# Shaping a minibinder for the naphthalene 1,2-dioxygenase ferredoxin

How does a small protein grip a surface where acidic side chains lie beside exposed aromatic rings and open backbone? Each calls for a different partner, and a helix has few positions to offer. That is the problem on the ferredoxin subunit of the naphthalene 1,2-dioxygenase system, approached here with a 65-residue minibinder. All structures and outcomes below are computed predictions, and none comes from an experiment.

Target sequence: MTVLNKKQSFIYETKAWRIVMSWIGVCDAEQVQEDFPFSGNVEGKEIGVYLIDGEYYALEDVCPHAYALLSQGFVEDGKVECPLHEAVFDVKTGQCLHGPGGRNLNRYPVRVFENQIQITFVEETVA

Starting binder: QRKLTKEERKYLKYGKRFILSLEYYLKNIGKNQEQIKRRFMMFEYPSPEFIKKMIKFLIKLIKSQ

Structure prediction before any mutation:
């Protein structure tokens, strides 16, 4: 079945701005396990994909405190701990829970389509 | 069993990740080389001394089973 392409765009126009969302392939769904997230570079961004309680979550993967990939750390009880420092984040919300004062992680919409994990980046303006 | 220290719990966390990463490697021989590399990167962060202590702890733990 080749009816759908990997990139789908949605445009919503109101007032003075437009939003475009495109679905980008990241990995096969089986590459993400409950305690073993996927780590990859997606269009120049380091992305971690997690499976928590049967649902997928996609977060920026570079720890805000130092150059380390969070998905290479420790996942337990819906939280990820940075392998370099003790920063801890809630996977479902991206919220920084513990560690040196930092920021929350960016989250990306995620879906499974034909056994592929896909994410989207939100763009503020598209002509 | 006595209560494990914070460091001993970290030894177990690293041990679990190593087993999972090794399982991934064995299932993906000859493919997915970038993901394999990424799944082992975290073992470059600890000091050699930490790794030596971790190995001793895990071996002792296994022998006490």
């Amino acid at each position: 079945m080749t009816v759908l392409n990997k990139k789908q765009s949605f445009i919503y126009e109101t007032k003075a701005w437009r939003i475009v969302m495109s679905w980008i392939g990241v990995c096969d769904a089986e590459q993400v396990q409950e305690d073993f997230p996927f780590s990859g570079n997606v269009e120049g961004k380091e992305i971690g994909v997690y499976l928590i309680d049967g649902e997928y979550y996609a977060l920026e993967d570079v720890c805000p405190h130092a150059y380390a990939l969070l998905s290479q750390g420790f996942v337990e009880d819906g939280k990820v701990e940075c392998p370099l420092h003790e920063a801890v984040f809630d996977v479902k919300t991206g919220q920084c829970l513990h560690g040196p004062g930092g920021r929350n992680l960016n989250r990306y919409p995620v879906r499974v389509f034909e056994n592929q994990i896909q994410i989207t980046f939100v763009e503020e303006t598209v002509a | 069993q006595r209560k494990l220290t914070k460091e001993e719990r970290k030894y177990l966390k690293y041990g679990k990740r190593f087993i999972l990463s090794l399982e991934y490697y064995l299932k993906n021989i000859g493919k997915n080389q970038e993901q394999i590399k990424r799944r082992f990167m975290m073992f470059e962060y600890p000091s050699p001394e930490f790794i030596k202590k971790m190995i001793k702890f895990l071996i002792k733990l296994i022998k006490s089973q």

Each mutant is made from, and compared with, the best design so far, called the template.

## Helix 1 beside the target's F74

What does K13W do? The binder's K13 rests against target F74 and forms a salt bridge with target E81. The edit is predicted to strengthen binding, and this mutant becomes the template. W13 spreads across the target's D35, G73, F74 and V75 and hydrogen bonds to the G73 backbone. Covering this patch seems to be worth more than the lysine's ion pair.

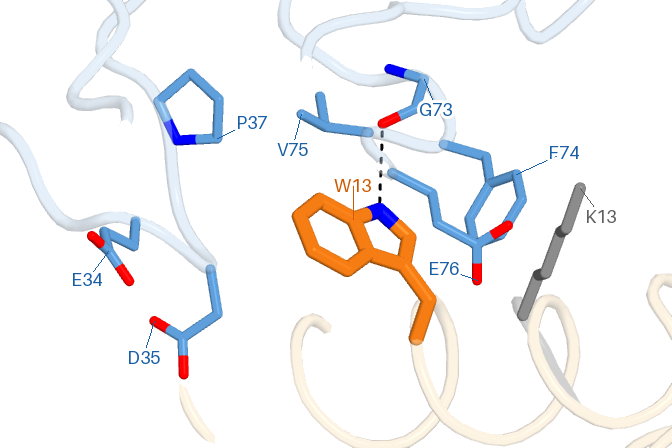
K13W near target D35, G73, F74 and V75, with the old side chain gray, the new one orange and target residues blue. Throughout, dashed lines are the polar contacts of just the one model drawn; the discussion ignores those that don't recur across predictions.

## Helix 2 and the loop after it

What follows from R38S? The binder's R38 lies over target S39 and G40, hydrogen bonds to S39 and pairs with target E46. The mutant ranks about level, so the template stands. Serine keeps only the main-chain hydrogen bond to target Q72, which suggests that the arginine's side-chain contacts add little overall.

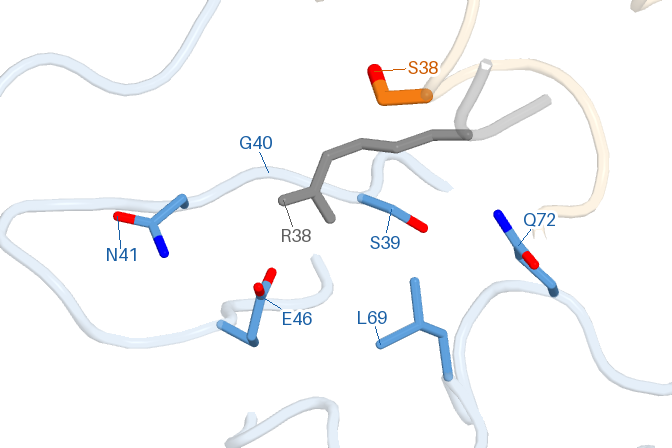
R38S beside target S39, G40, E46 and Q72.

How do M42S and P46F fare together? The binder's M42 leans on target Q72, while P46, in the following loop, has no consistent partner. The pair is predicted to improve binding, and both edits enter the template. S42 hydrogen bonds to Q72, including its backbone, and F46 just grazes target P83. A small hydroxyl may suit this polar spot better than methionine, but neither edit can be credited alone.

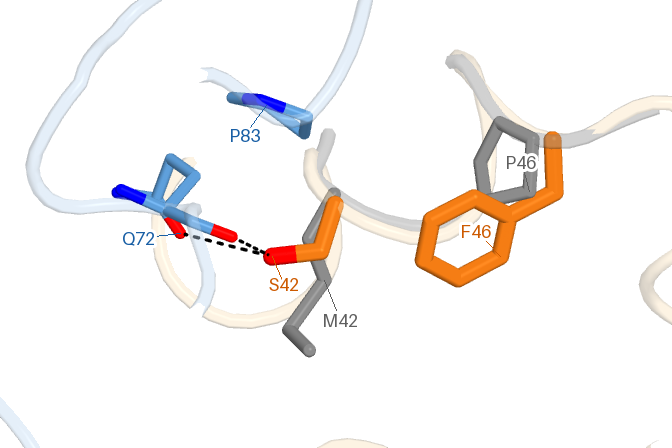
M42S and P46F with target Q72 and P83.

What about R39Q, where the binder's arginine lies against target F36? Predicted binding is essentially unchanged, and R39 stays. Glutamine touches target F36 and F38 and hydrogen bonds to the target backbone at P37 and S39. Positive charge appears optional here, and extra contacts do not guarantee a gain.

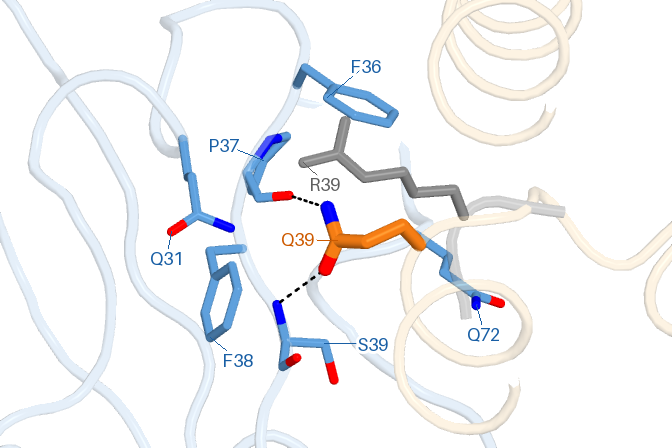
R39Q among target F36, P37, F38 and S39.

## The face toward the target's glutamates

What happens with R9G and Y24E? The binder's R9 forms a salt bridge with target E76, and its Y24 only brushes target Q31. This mutant ranks lower and is dropped. G9 hardly reaches target F74, and E24 finds no lasting partner. The lost ion pair, glycine's poor fit in a helix and a new acid near an acidic target could each contribute.

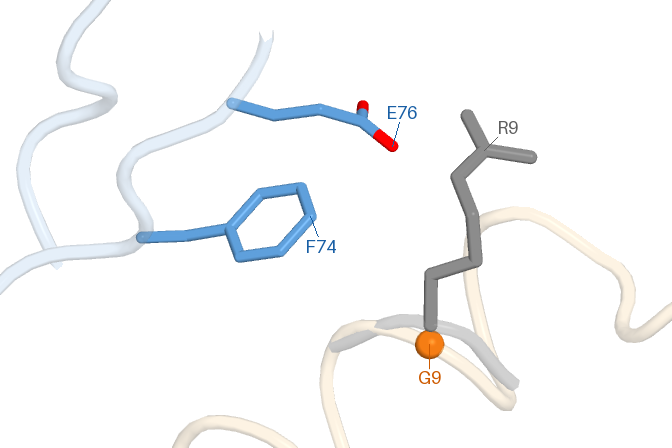
R9G near target F74 and E76.

How does the interface respond to W13R and Y14R? The binder's W13 covers target D35, P37, F74 and V75, and Y14 sits on target G73 and F74; each also hydrogen bonds to the target backbone. Predicted binding weakens sharply, and both edits are discarded. The arginines still touch F74, with R13 pairing with target E76 and E81, and R14 with target E81 and E86. These salt bridges apparently cannot replace the combined aromatic packing and backbone bonds.

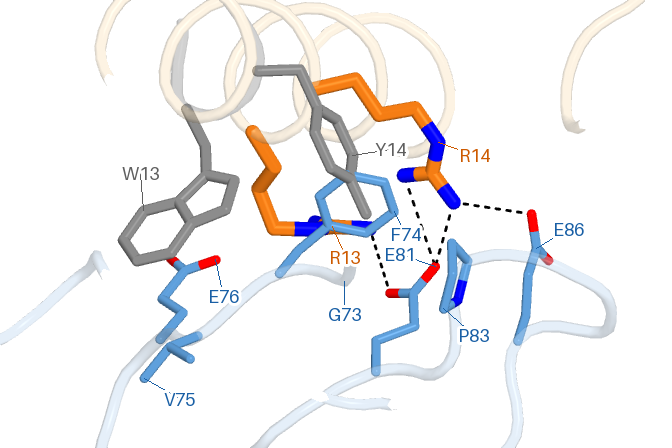
W13R and Y14R facing target F74, E76, E81 and E86.

What if W13K is combined with S42F? The binder gives up the tryptophan on the target's F74 patch and the serine bonded to target Q72. The mutant ranks far lower, leaving the template in place. K13 returns to F74 and target E81, while F42 rests on Q72 and can hydrogen bond only through its main chain. The earlier K13W result suggests that losing tryptophan explains part of the drop; the share due to S42F is unknown.

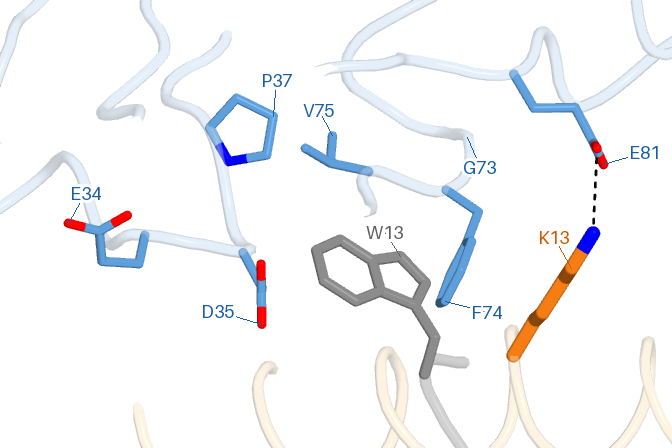
W13K with target D35, F74, V75 and E81.

## Around the target's D35 and L69

What comes of K16G with M41A? The binder's K16 forms a salt bridge with target D35, and its M41 touches target L69. The ranking scarcely moves, and neither edit is kept. G16 loses contact and A41 just skims target Q72, so neither original side chain looks essential.

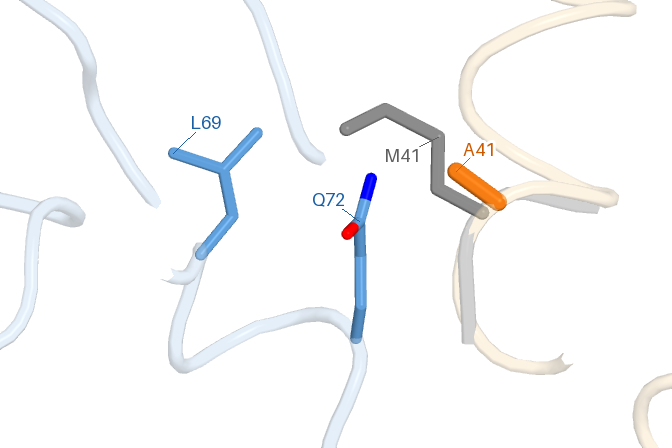
M41A near target L69 and Q72.

And K16I alone, which puts a hydrophobic residue in place of that partner for target D35? Binding is predicted to stay much the same, so the template keeps lysine. I16 makes no stable contact with the target. The salt bridge again looks dispensable, perhaps because water competes for both charges.

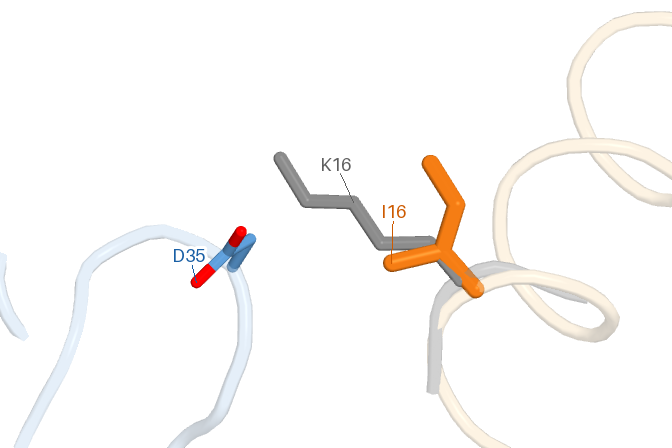
K16I opposite target D35.

How does W13L compare, given the tryptophan's reach from target D35 to V75 and its bond to the target's G73 backbone? The two rank about equally, and W13 remains. Leucine touches target D35 and F74 without that bond, while the binder's R17 gains backbone partners at target D35 and Q72. Hydrophobic bulk, which leucine shares and lysine and arginine largely lack, may be the main requirement at position 13.

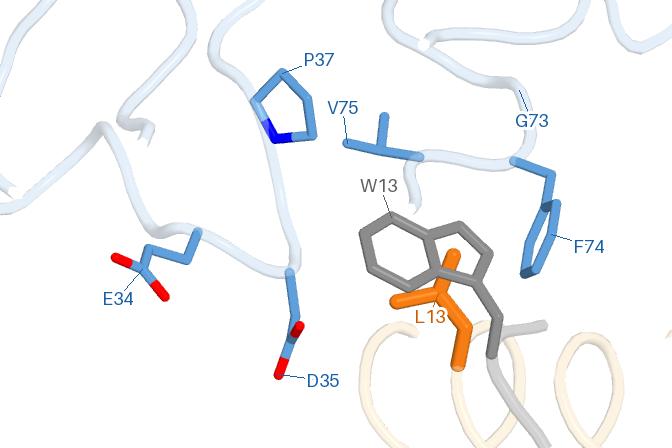
W13L beside target D35, G73 and F74.

## The target's exposed rings

What is the effect of Y14I and Y45E? The binder's Y14 lies on target G73 and F74, and Y45 on target A68, P83 and L84; they hydrogen bond to the target backbone at F74 and L69, respectively. The pair is predicted to impair binding and is set aside. I14 loses touch with the target, and E45 retains only P83 and L84. Lost ring packing and a charge on a nonpolar patch are plausible causes, though this mutant cannot separate them.

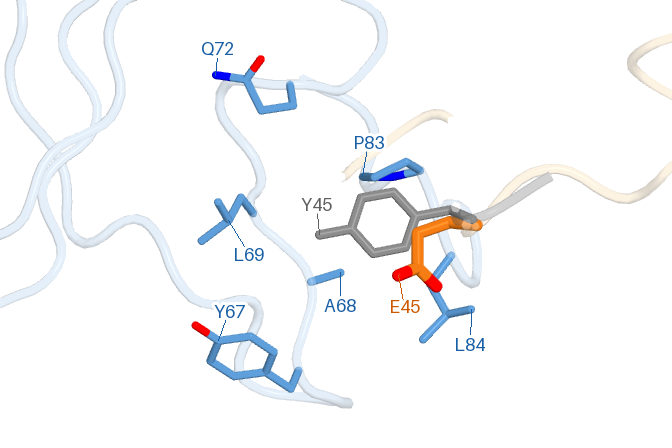
Y45E near target A68, L69, P83 and L84.

Where does K10L lead? The binder's K10 runs along target F74 and pairs with target E81 and E86. No clear change in binding is predicted, and K10 is retained. Leucine preserves the F74 contact, hinting that the lysine's hydrocarbon stem does much of its work.

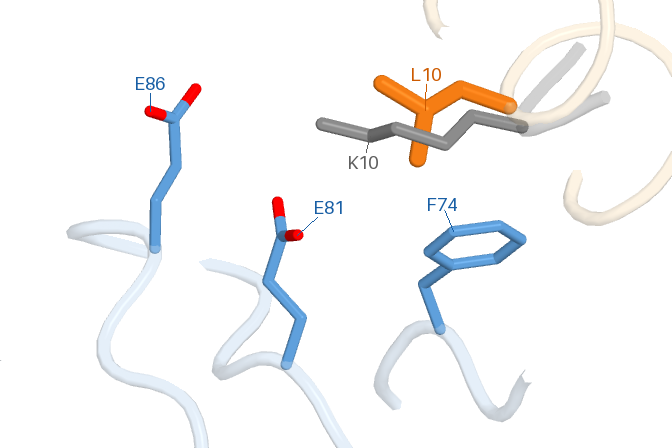
K10L with target F74, E81 and E86.

What about L20R with S21N? The binder's L20 sits against target F36, which S21 only just reaches. The mutant ranks alongside the template and does not replace it. Both new residues touch F36, and R20 adds a hydrogen bond to target Q33 and a salt bridge to target D35. Contacts lost by the binder's K16, R17 and R38 may offset these additions.

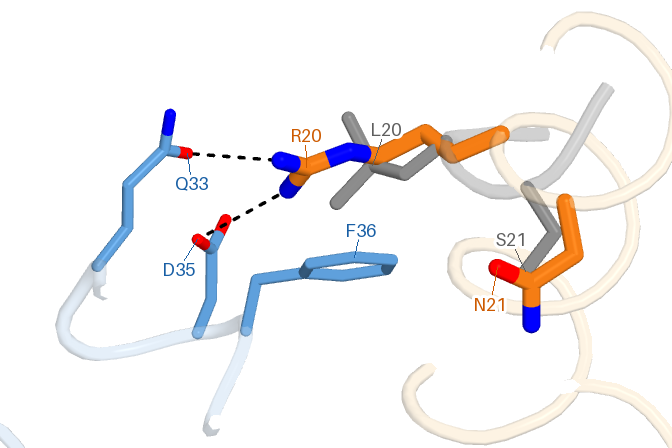
L20R and S21N around target Q33, D35 and F36.

## Polar contacts along both helices

What do R9K and Q35R change? The binder's R9 pairs with target E76, while its Q35 rests on target F38 and hydrogen bonds to the target's S39 backbone. Predicted binding holds steady, and the template is unchanged. K9 keeps the salt bridge and touches target F74, and R35 repeats the glutamine's contacts. Each replacement seems able to do the old job.

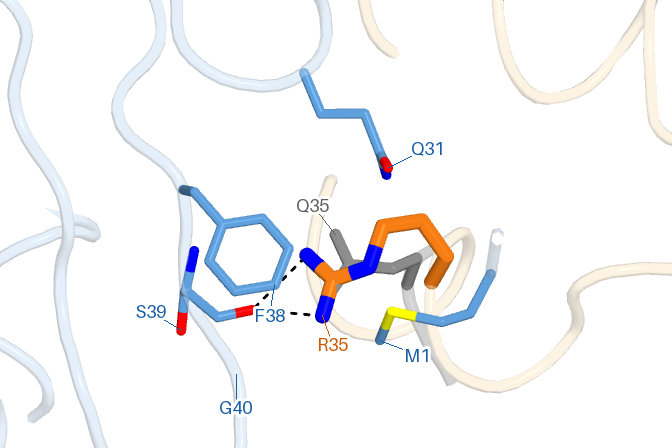
Q35R beside target F38 and S39.

What if R9K comes with R39D instead? The binder's arginines meet target E76 and F36, respectively. This combination is predicted to weaken binding and is not adopted. K9 still pairs with E76 and D39 still touches F36, so these contacts do not explain the decline. Since R9K is tolerated in the previous mutant, suspicion falls on the aspartate, whose charge may suit this acidic target poorly.

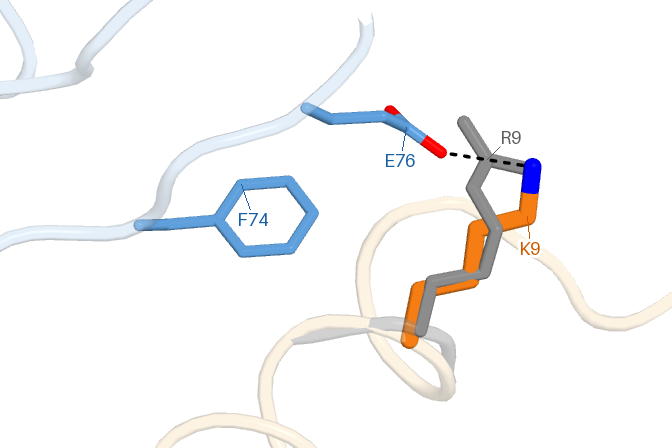
R9K with target F74 and E76.

What does R17N do? The binder's R17 lies against target F36 and Q72 and hydrogen bonds to Q72. The mutant ranks higher and becomes the template. N17 trades those contacts for a hydrogen bond to the target's D35 backbone. Nearby, the binder's R39 gains a bond to the target's P37 backbone and S42 reaches target P83, although R38 and Y45 each lose a hydrogen bond. The shorter side chain may let the helices settle more comfortably.

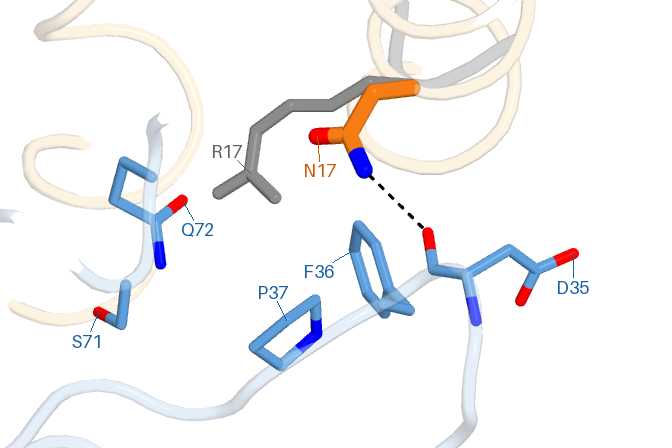
R17N among target D35, F36 and Q72.

## What this target wants

The best design carries K13W, M42S, P46F and R17N. It ranks far above the start, and its interface is predicted with confidence.

Final binder: QRKLTKEERKYLWYGKNFILSLEYYLKNIGKNQEQIKRRFMSFEYFSPEFIKKMIKFLIKLIKSQ

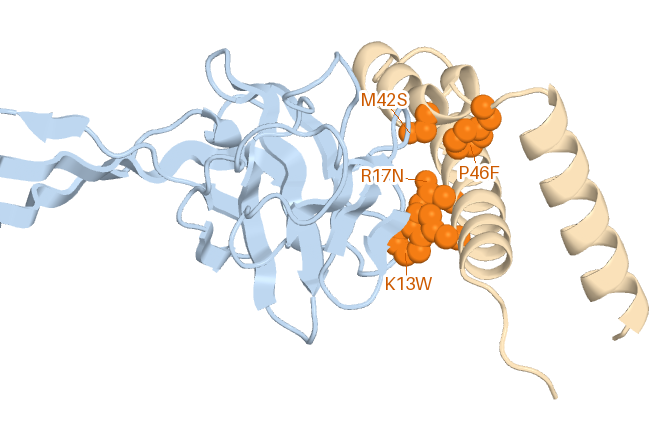
The final complex, with the target pale blue, the binder pale orange and the side chains that differ from the start as orange spheres.

The predictions favor hydrophobic cover for the target's F74 patch, with tryptophan or leucine at binder position 13. They also favor keeping the binder's Y14 on that patch and Y45 on target A68, P83 and L84, although both are changed only in pairs. Short polar residues suit the target's open backbone: asparagine at binder position 17 near target D35, and serine at 42 near target Q72, whose predicted benefit comes together with F46.

A basic residue at binder position 9 keeps the pairing with target E76, and position 39 accepts arginine or glutamine. The salt bridges from binder positions 10, 16 and 38 can each be given up at little predicted cost.

The predictions argue against trading the binder's central aromatic residues for basic ones, however many target glutamates lie within reach. They also counsel caution with new acids: the mutants carrying one at binder position 24, 39 or 45 all rank lower, though each includes a second edit.